# Tuning a minibinder against a Coniophora puteana protein

The target was the reverse transcriptase zinc-binding domain-containing protein from Coniophora puteana.

Target sequence, possibly a single domain: MKLIQSFPRRKTAVLTQLRTRRLPLNQHLHRIGKRDDPHCEHCPDLDETVRHYLFSCPRWGRARQALMFSLGRDAFTESHLLNDPNGIKEVMKFVDQTGRFRSTFGSVRRTLYSGT

Starting minibinder: QYYYYLFKKYLEYYLDARNRGNDEEIEAIFAWFYSFVRAEGVEEEFARFFRPKSEDAREMFDEFLRRFL

The two are predicted to dock like this:
């Protein structure tokens, strides 16, 4: 019976990190001194920001199409994606579909929720 | 054929955002469209759909090339 506990905890942590720009994307890791550069590994001329991850990086383009199909025009504003309940639901699916943070979510989750 | 449905949707979203003057949405639409075209490898289908269409479709085509090529 882990479904209820794992869903709210993991999703809430990821959402909080997205909203505060603390998701361990390369720009954030650079900002906190954990990397020498902030660049996206797939788009080396661009920083890997939350906006790049959600809107721009072609590596995630297929997962991003699911957002558009579900949200239509509302997918095109960051505020809707991070503040509207339907946007949030679809963004969490996007994060899962990309797999960008599978090992990092474990690390970030353990860092943020260790001792719970 | 499936890609042409998506190209049509992106054109409609672009024209709507352009008519409303919403620069944030315009930027997002091009970013999403670029990410889609590159992820699927459909550059030739994109050119075939957009270039012979209306003046509005050619505008979006030219703007896409300017931003990403």
């Amino acid at each position: 019976m882990k479904l209820i506990q794992s869903f709210p905890r993991r999703k809430t942590a990821v959402l909080t990190q997205l909203r505060t720009r603390r998701l361990p994307l390369n720009q954030h890791l650079h900002r906190i001194g954990k990397r020498d550069d902030p660049h996206c590994e797939h788009c080396p001329d661009l920083d890997e920001t939350v906006r790049h991850y959600l809107f721009s990086c072609p590596r995630w383009g297929r997962a991003r199409q699911a957002l558009m199909f579900s949200l239509g025009r509302d997918a095109f504003t960051e505020s809707h994606l991070l503040n509207d309940p339907n946007g949030i639901k679809e963004v969490m699916k996007f994060v899962d579909q990309t797999g960008r943070f599978r090992s990092t979510f474990g690390s970030v989750r353990r860092t943020l929720y260790s001792g719970t | 054929q499936y890609y042409y449905y998506l190209f049509k949707k992106y054109l409609e979203y672009y024209l709507d955002a352009r008519n409303r003057g919403n620069d944030e949405e315009i930027e997002a639409i091009f970013a999403w469209f670029y990410s889609f075209v590159r992820a699927e490898g459909v550059e030739e289908e994109f050119a075939r759909f957009f270039r012979p269409k209306s003046e509005d479709a050619r505008e979006m085509f030219d703007e896409f090339l300017r931003r990403f090529l």

All structures and outcomes here were computed, not measured, and reflect how a prediction rated each variant's interface.

## The binder's second helix

The first candidate, Ala31→Gly, scored below the starting design. In the binder's second helix, Ala31 had rested against the target's Ser56, whereas glycine only grazed that residue and Phe55. Losing the methyl group probably cost a small but useful contact.

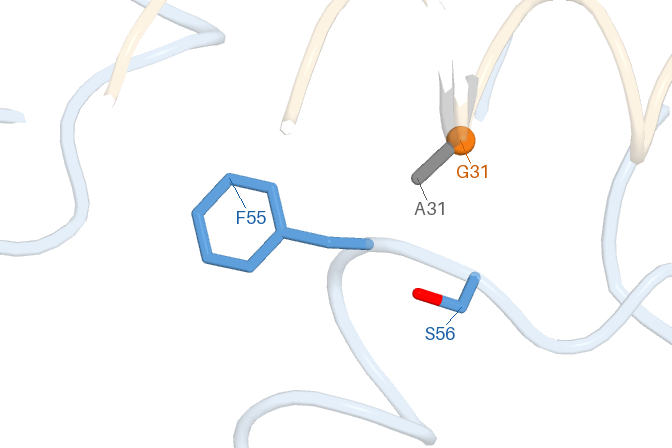
Ala31→Gly beside the target's Phe55 and Ser56, with the old side chain in gray, the new in orange and target residues in blue. Throughout, dashed lines are the polar contacts of just the one model drawn; only those that persist from model to model count as bonds in the text.

Glu40→Arg, farther along the helix, came out far behind. The glutamate had lightly touched the target's Arg62, and with arginine the binder could not be placed confidently. Repulsion between positive charges is a plausible cause.

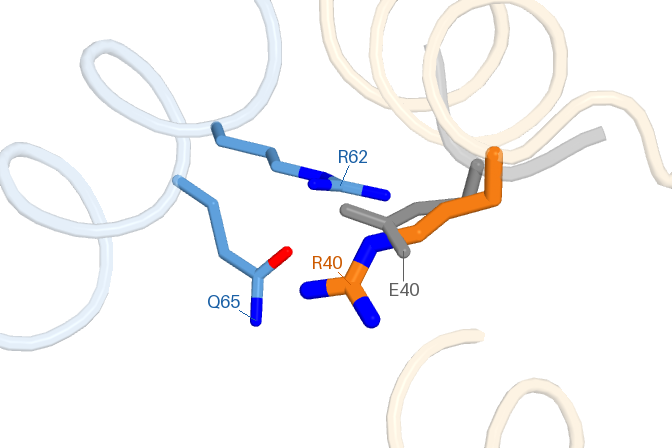
Glu40→Arg with the target's Arg62 and Gln65.

Ala28→Gly came out ahead in the prediction and became the incumbent, the design on which further mutations were made. Alanine had sat against the target's Phe55 and Phe76, which glycine merely brushed. Elsewhere, binder Tyr10 gained contact with target Phe76, binder Ala39 met target Pro58, and binder Ser35 formed a hydrogen bond to the backbone of target Cys57. Removing this methyl group may have let the helices settle closer to the target.

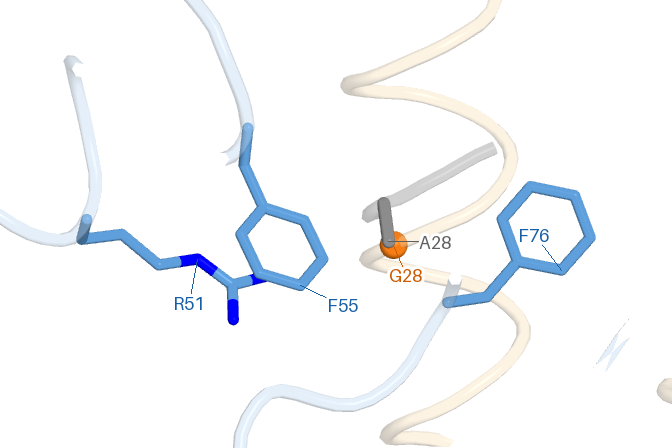
Ala28→Gly near the target's Arg51, Phe55 and Phe76.

Arg38→Phe scored below the new incumbent. Either side chain lay against the target's Pro58, but the recently gained contacts of binder Ser35 and Ala39 disappeared, as did a salt bridge from binder Glu40 to target Arg62. The rigid ring may have displaced this stretch of helix.

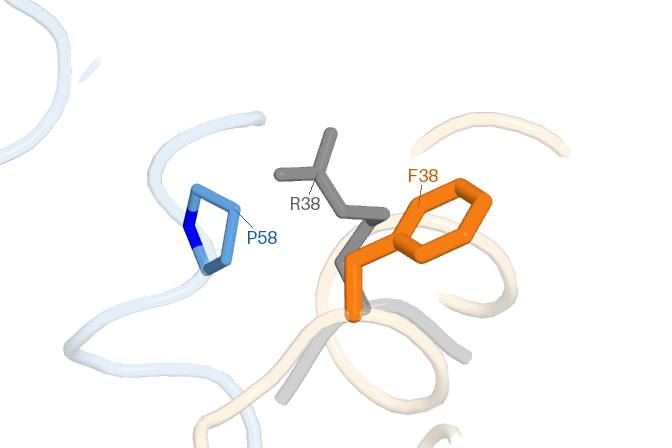
Arg38→Phe beside the target's Pro58.

## Around the target's Phe76

Tyr10→Phe, in the binder's first helix, fell far behind the incumbent. Tyrosine had made a hydrogen bond to the target's Gln65 while leaning on Met68 and Phe76. Phenylalanine, which lacks only the hydroxyl, held no consistent contact. The effect spread to binder Trp32, which lost its packing against target Phe55, Leu67 and Ala75.

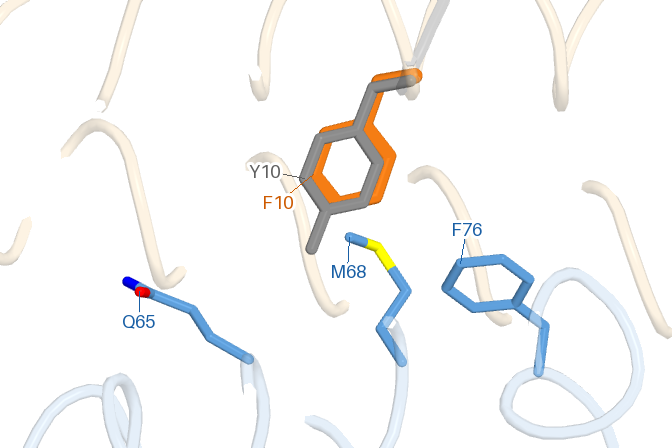
Tyr10→Phe with the target's Gln65, Met68 and Phe76.

Tyr10→Ile also scored far below the incumbent. Isoleucine still reached the target's Phe76 but gave up Gln65 and Met68. Binder Trp32 lost the same partners as before and picked up target Gln65, suggesting that the tyrosine helped seat the neighboring helix.

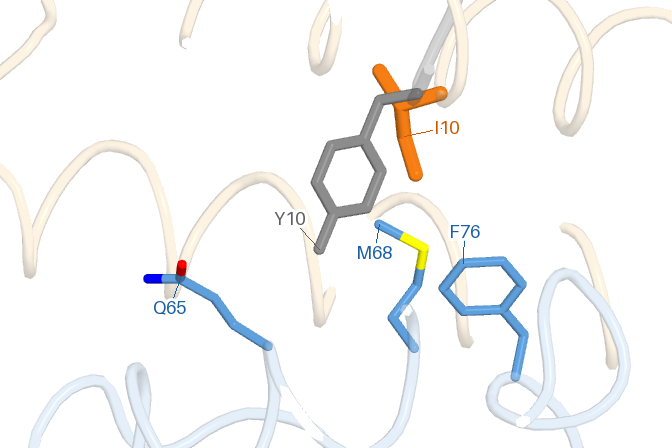
Tyr10→Ile among the target's Gln65, Met68 and Phe76.

Back in the second helix, Ile29→Leu came out far behind. Both isomers packed against the target's Phe76, and the hydrogen bond from binder Ser35 to target Cys57 was lost. These contacts do not explain so large a drop.

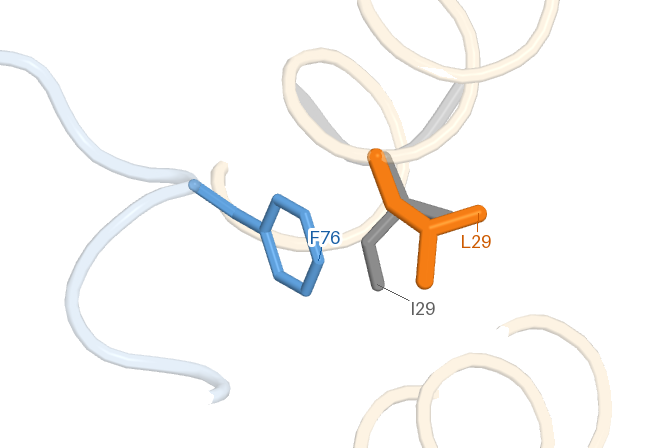
Ile29→Leu next to the target's Phe76.

The candidate carrying Glu24→Phe scored below the incumbent. This second-helix glutamate had lain against the target's Thr77, while the ring only skimmed Thr77 and Phe76. A hydrophobic group probably found little to bury itself against here.

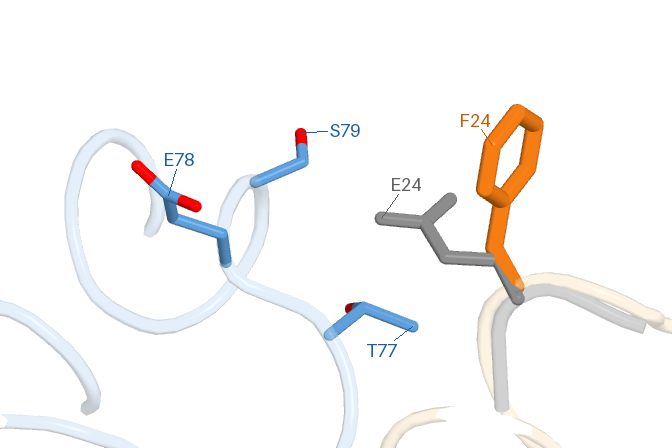
Glu24→Phe near the target's Thr77, Glu78 and Ser79.

With Tyr13→Met, the prediction put the binder far behind. From the first helix, the tyrosine had nestled among the target's Met68, Gly72, Arg73 and Phe76. Methionine yielded no reliable arrangement of the complex. A flat ring can lie closely over a glycine, a fit that a flexible chain may struggle to reproduce.

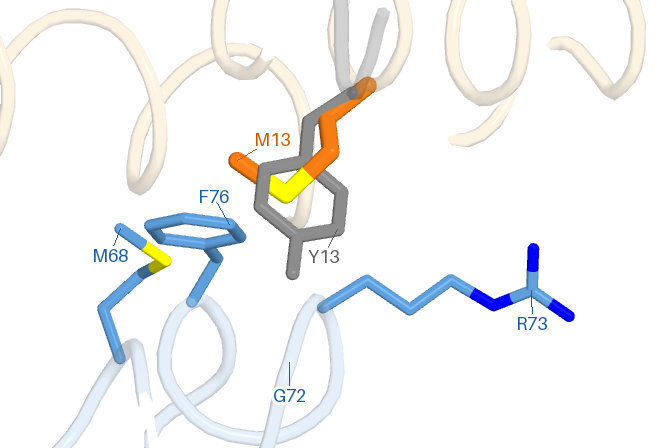
Tyr13→Met with the target's Met68, Gly72, Arg73 and Phe76.

Tyr13→Leu likewise scored far below the incumbent, again leaving the binder's placement uncertain. Since both replacements were hydrophobic, this patch seemed to need something more particular, perhaps the breadth of tyrosine's ring.

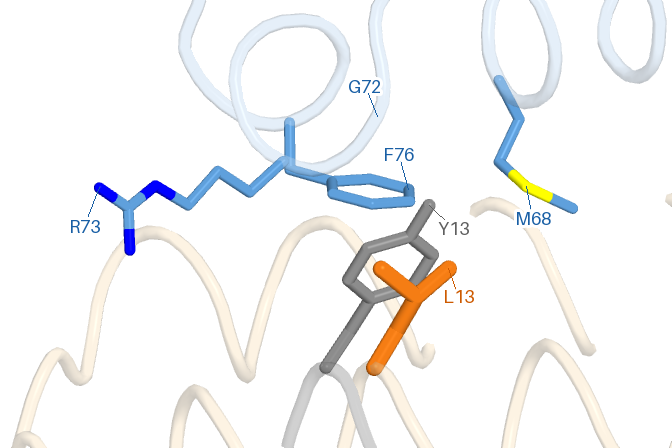
Tyr13→Leu beside the target's Met68, Gly72, Arg73 and Phe76.

## Facing the target's Arg64, Gln65 and Arg73

Phe36→Gln, in the second helix, came out far behind. The ring had pressed against the target's Gln65, whereas the new side chain scarcely reached target Gly61. The first helix also loosened: binder Leu6 lost target Phe69, and binder Tyr10 lost target Gln65 and Met68. Phenylalanine may therefore have braced both helices.

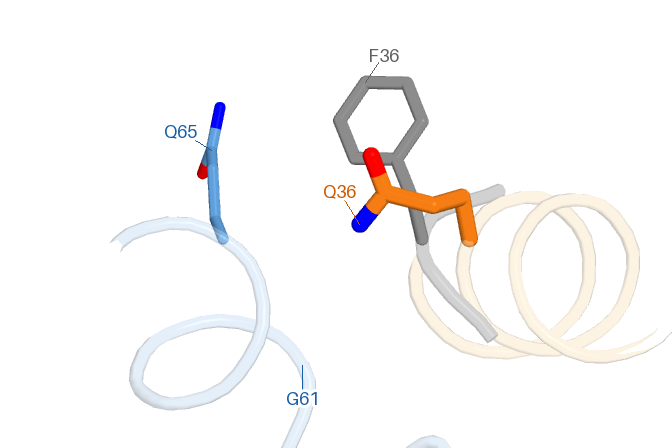
Phe36→Gln with the target's Gly61 and Gln65.

Next door, Ser35→Gly scored about level with the incumbent and was not kept. Serine's hydrogen bonds to the target's Cys57 and Arg64 vanished, as did the bond from binder Tyr10 to target Gln65, so none appeared essential. New contacts, including a backbone hydrogen bond between binder Trp32 and target Phe55, may have compensated.

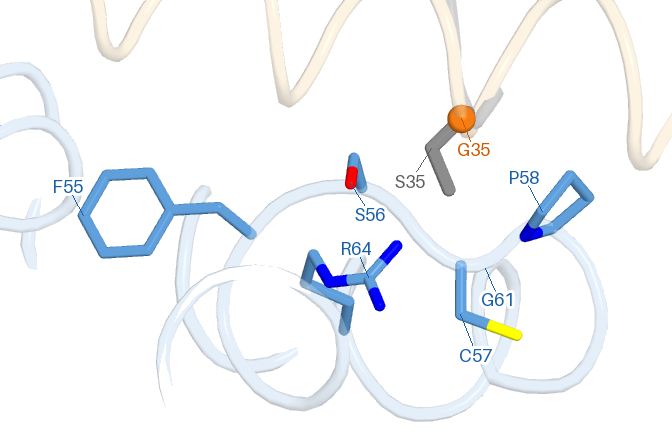
Ser35→Gly with the target's Phe55 to Pro58, Gly61 and Arg64.

Arg20→Met, in the first helix, came out behind. The arginine had packed against the target's Arg73 despite their shared positive charge. Methionine removed that repulsion but hardly made contact, and a new salt bridge from binder Glu25 to target Arg73 did not make up the difference. The packing was apparently worth its electrostatic cost.

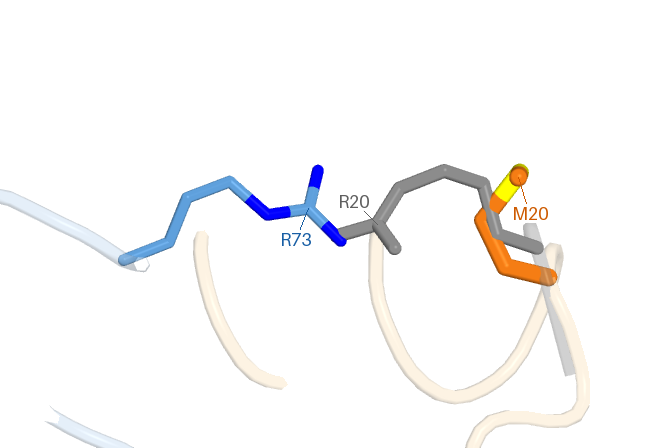
Arg20→Met beside the target's Arg73.

## The hydrophobic pocket and its surroundings

Trp32→Phe scored above the incumbent and was carried forward with Gly28. From the second helix, the smaller ring occupied the same pocket, lined by the target's Phe55, Arg64, Leu67, Met68, Ala75 and Phe76. Binder Ser35 lost its bond to target Cys57. Phenylalanine may have fitted more comfortably, although the contacts alone do not explain the gain.

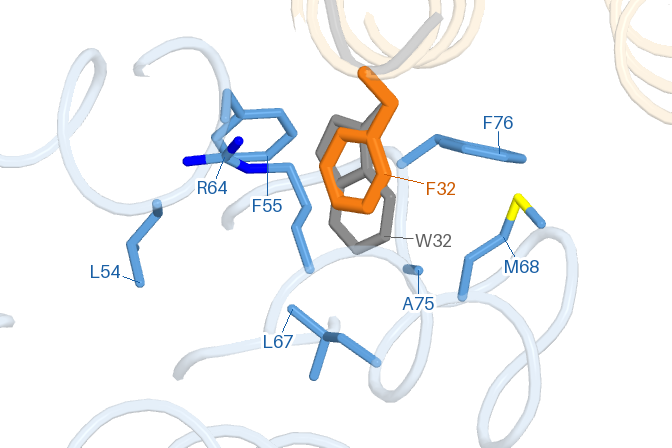
Trp32→Phe among the target's Leu54, Phe55, Arg64, Leu67, Met68, Ala75 and Phe76.

On this background, Tyr10→Asn fell far behind. The short polar side chain made only glancing contact with the target's Met68 and Phe76, where tyrosine had packed. Binder Phe32 also lost target Phe55 and Leu67, echoing the earlier mutations at position 10.

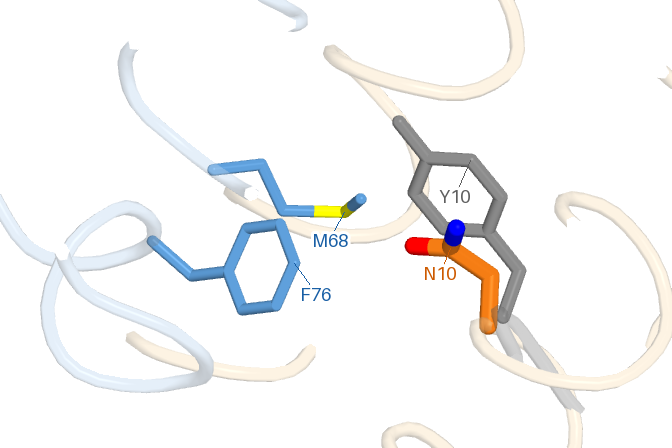
Tyr10→Asn with the target's Met68 and Phe76.

Ser35→Met scored below the incumbent. Methionine kept contact with the target's Ser56 and reached Pro58, but gave up the hydrogen bond to Arg64. Binder Arg38 and Ala39 came away from that proline, and binder Phe32 from target Leu67. Because glycine had been tolerated here, crowding is a likelier cause than the missing bond.

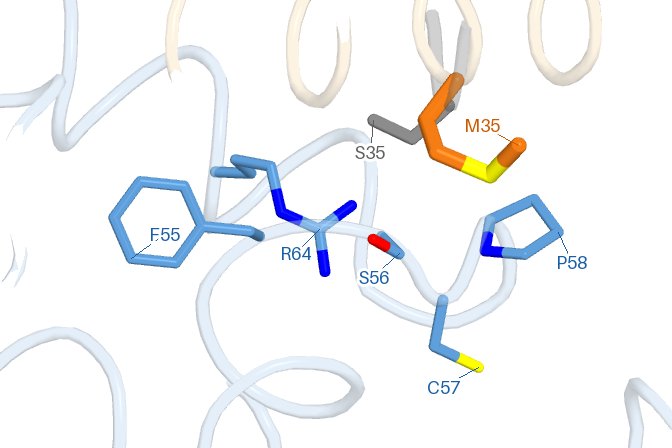
Ser35→Met with the target's Phe55 to Pro58 and Arg64.

Tyr10→Val came out far behind in the prediction. Valine kept no stable hold on the target's Met68 or Phe76, and binder Phe32 again slipped off target Phe55 and Leu67. Aromatic, aliphatic and polar replacements had all disturbed that pocket, suggesting that the whole tyrosine was needed to position the binder.

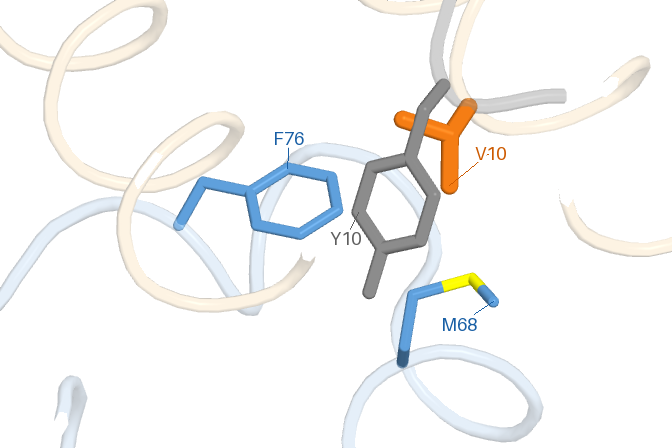
Tyr10→Val near the target's Met68 and Phe76.

Tyr2→Phe, at the start of the first helix, scored above the incumbent and replaced it. Neither ring touched the target consistently. Binder Phe32 gained a backbone hydrogen bond to target Gln65, while binder Glu25 lost contact with target Phe76. The benefit was presumably indirect, and its cause is unclear.

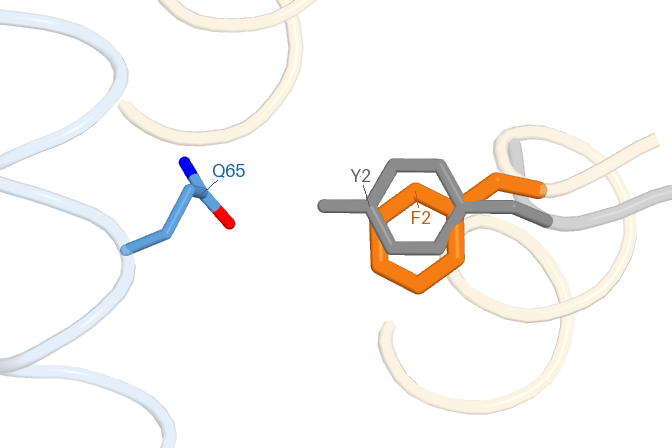
Tyr2→Phe, shown with the target's Gln65.

## The whole interface

The best design combined Tyr2→Phe + Ala28→Gly + Trp32→Phe and scored far above the start, with a confidently predicted interface.

Final sequence: QFYYYLFKKYLEYYLDARNRGNDEEIEGIFAFFYSFVRAEGVEEEFARFFRPKSEDAREMFDEFLRRFL

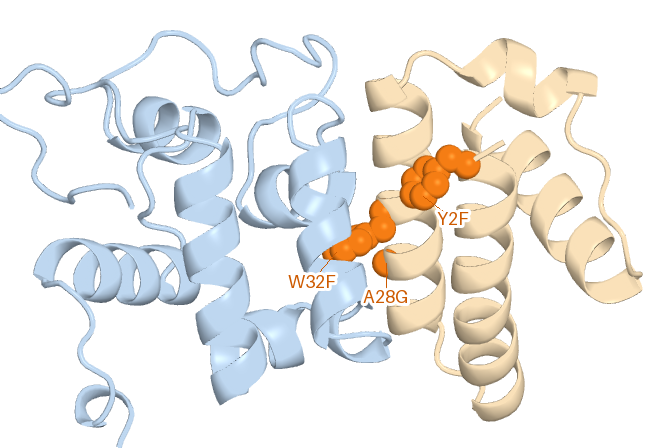
The final complex, with the target in pale blue, the binder in pale orange and the side chains that differ from the start as orange spheres.

Against this target, the predictions favor an aromatic core gathered around its Met68 and Phe76. On the binder, that means tyrosine at 10 and 13, phenylalanine in preference to tryptophan at 32, and support from Phe36 and Ile29. They also favor glycine at 28, alanine at 31, a small residue at 35 and, away from the contact surface, phenylalanine at 2.

Around that core, the predictions prefer the binder's charged side chains: Arg20 against target Arg73, Glu24 against target Thr77, Arg38 against target Pro58, and Glu40 paired with target Arg62. They argue against phenylalanine at 24 or 38, bulk at 35 and a positive charge at 40, and against assuming that conservative swaps such as Tyr10→Phe or Ile29→Leu are harmless.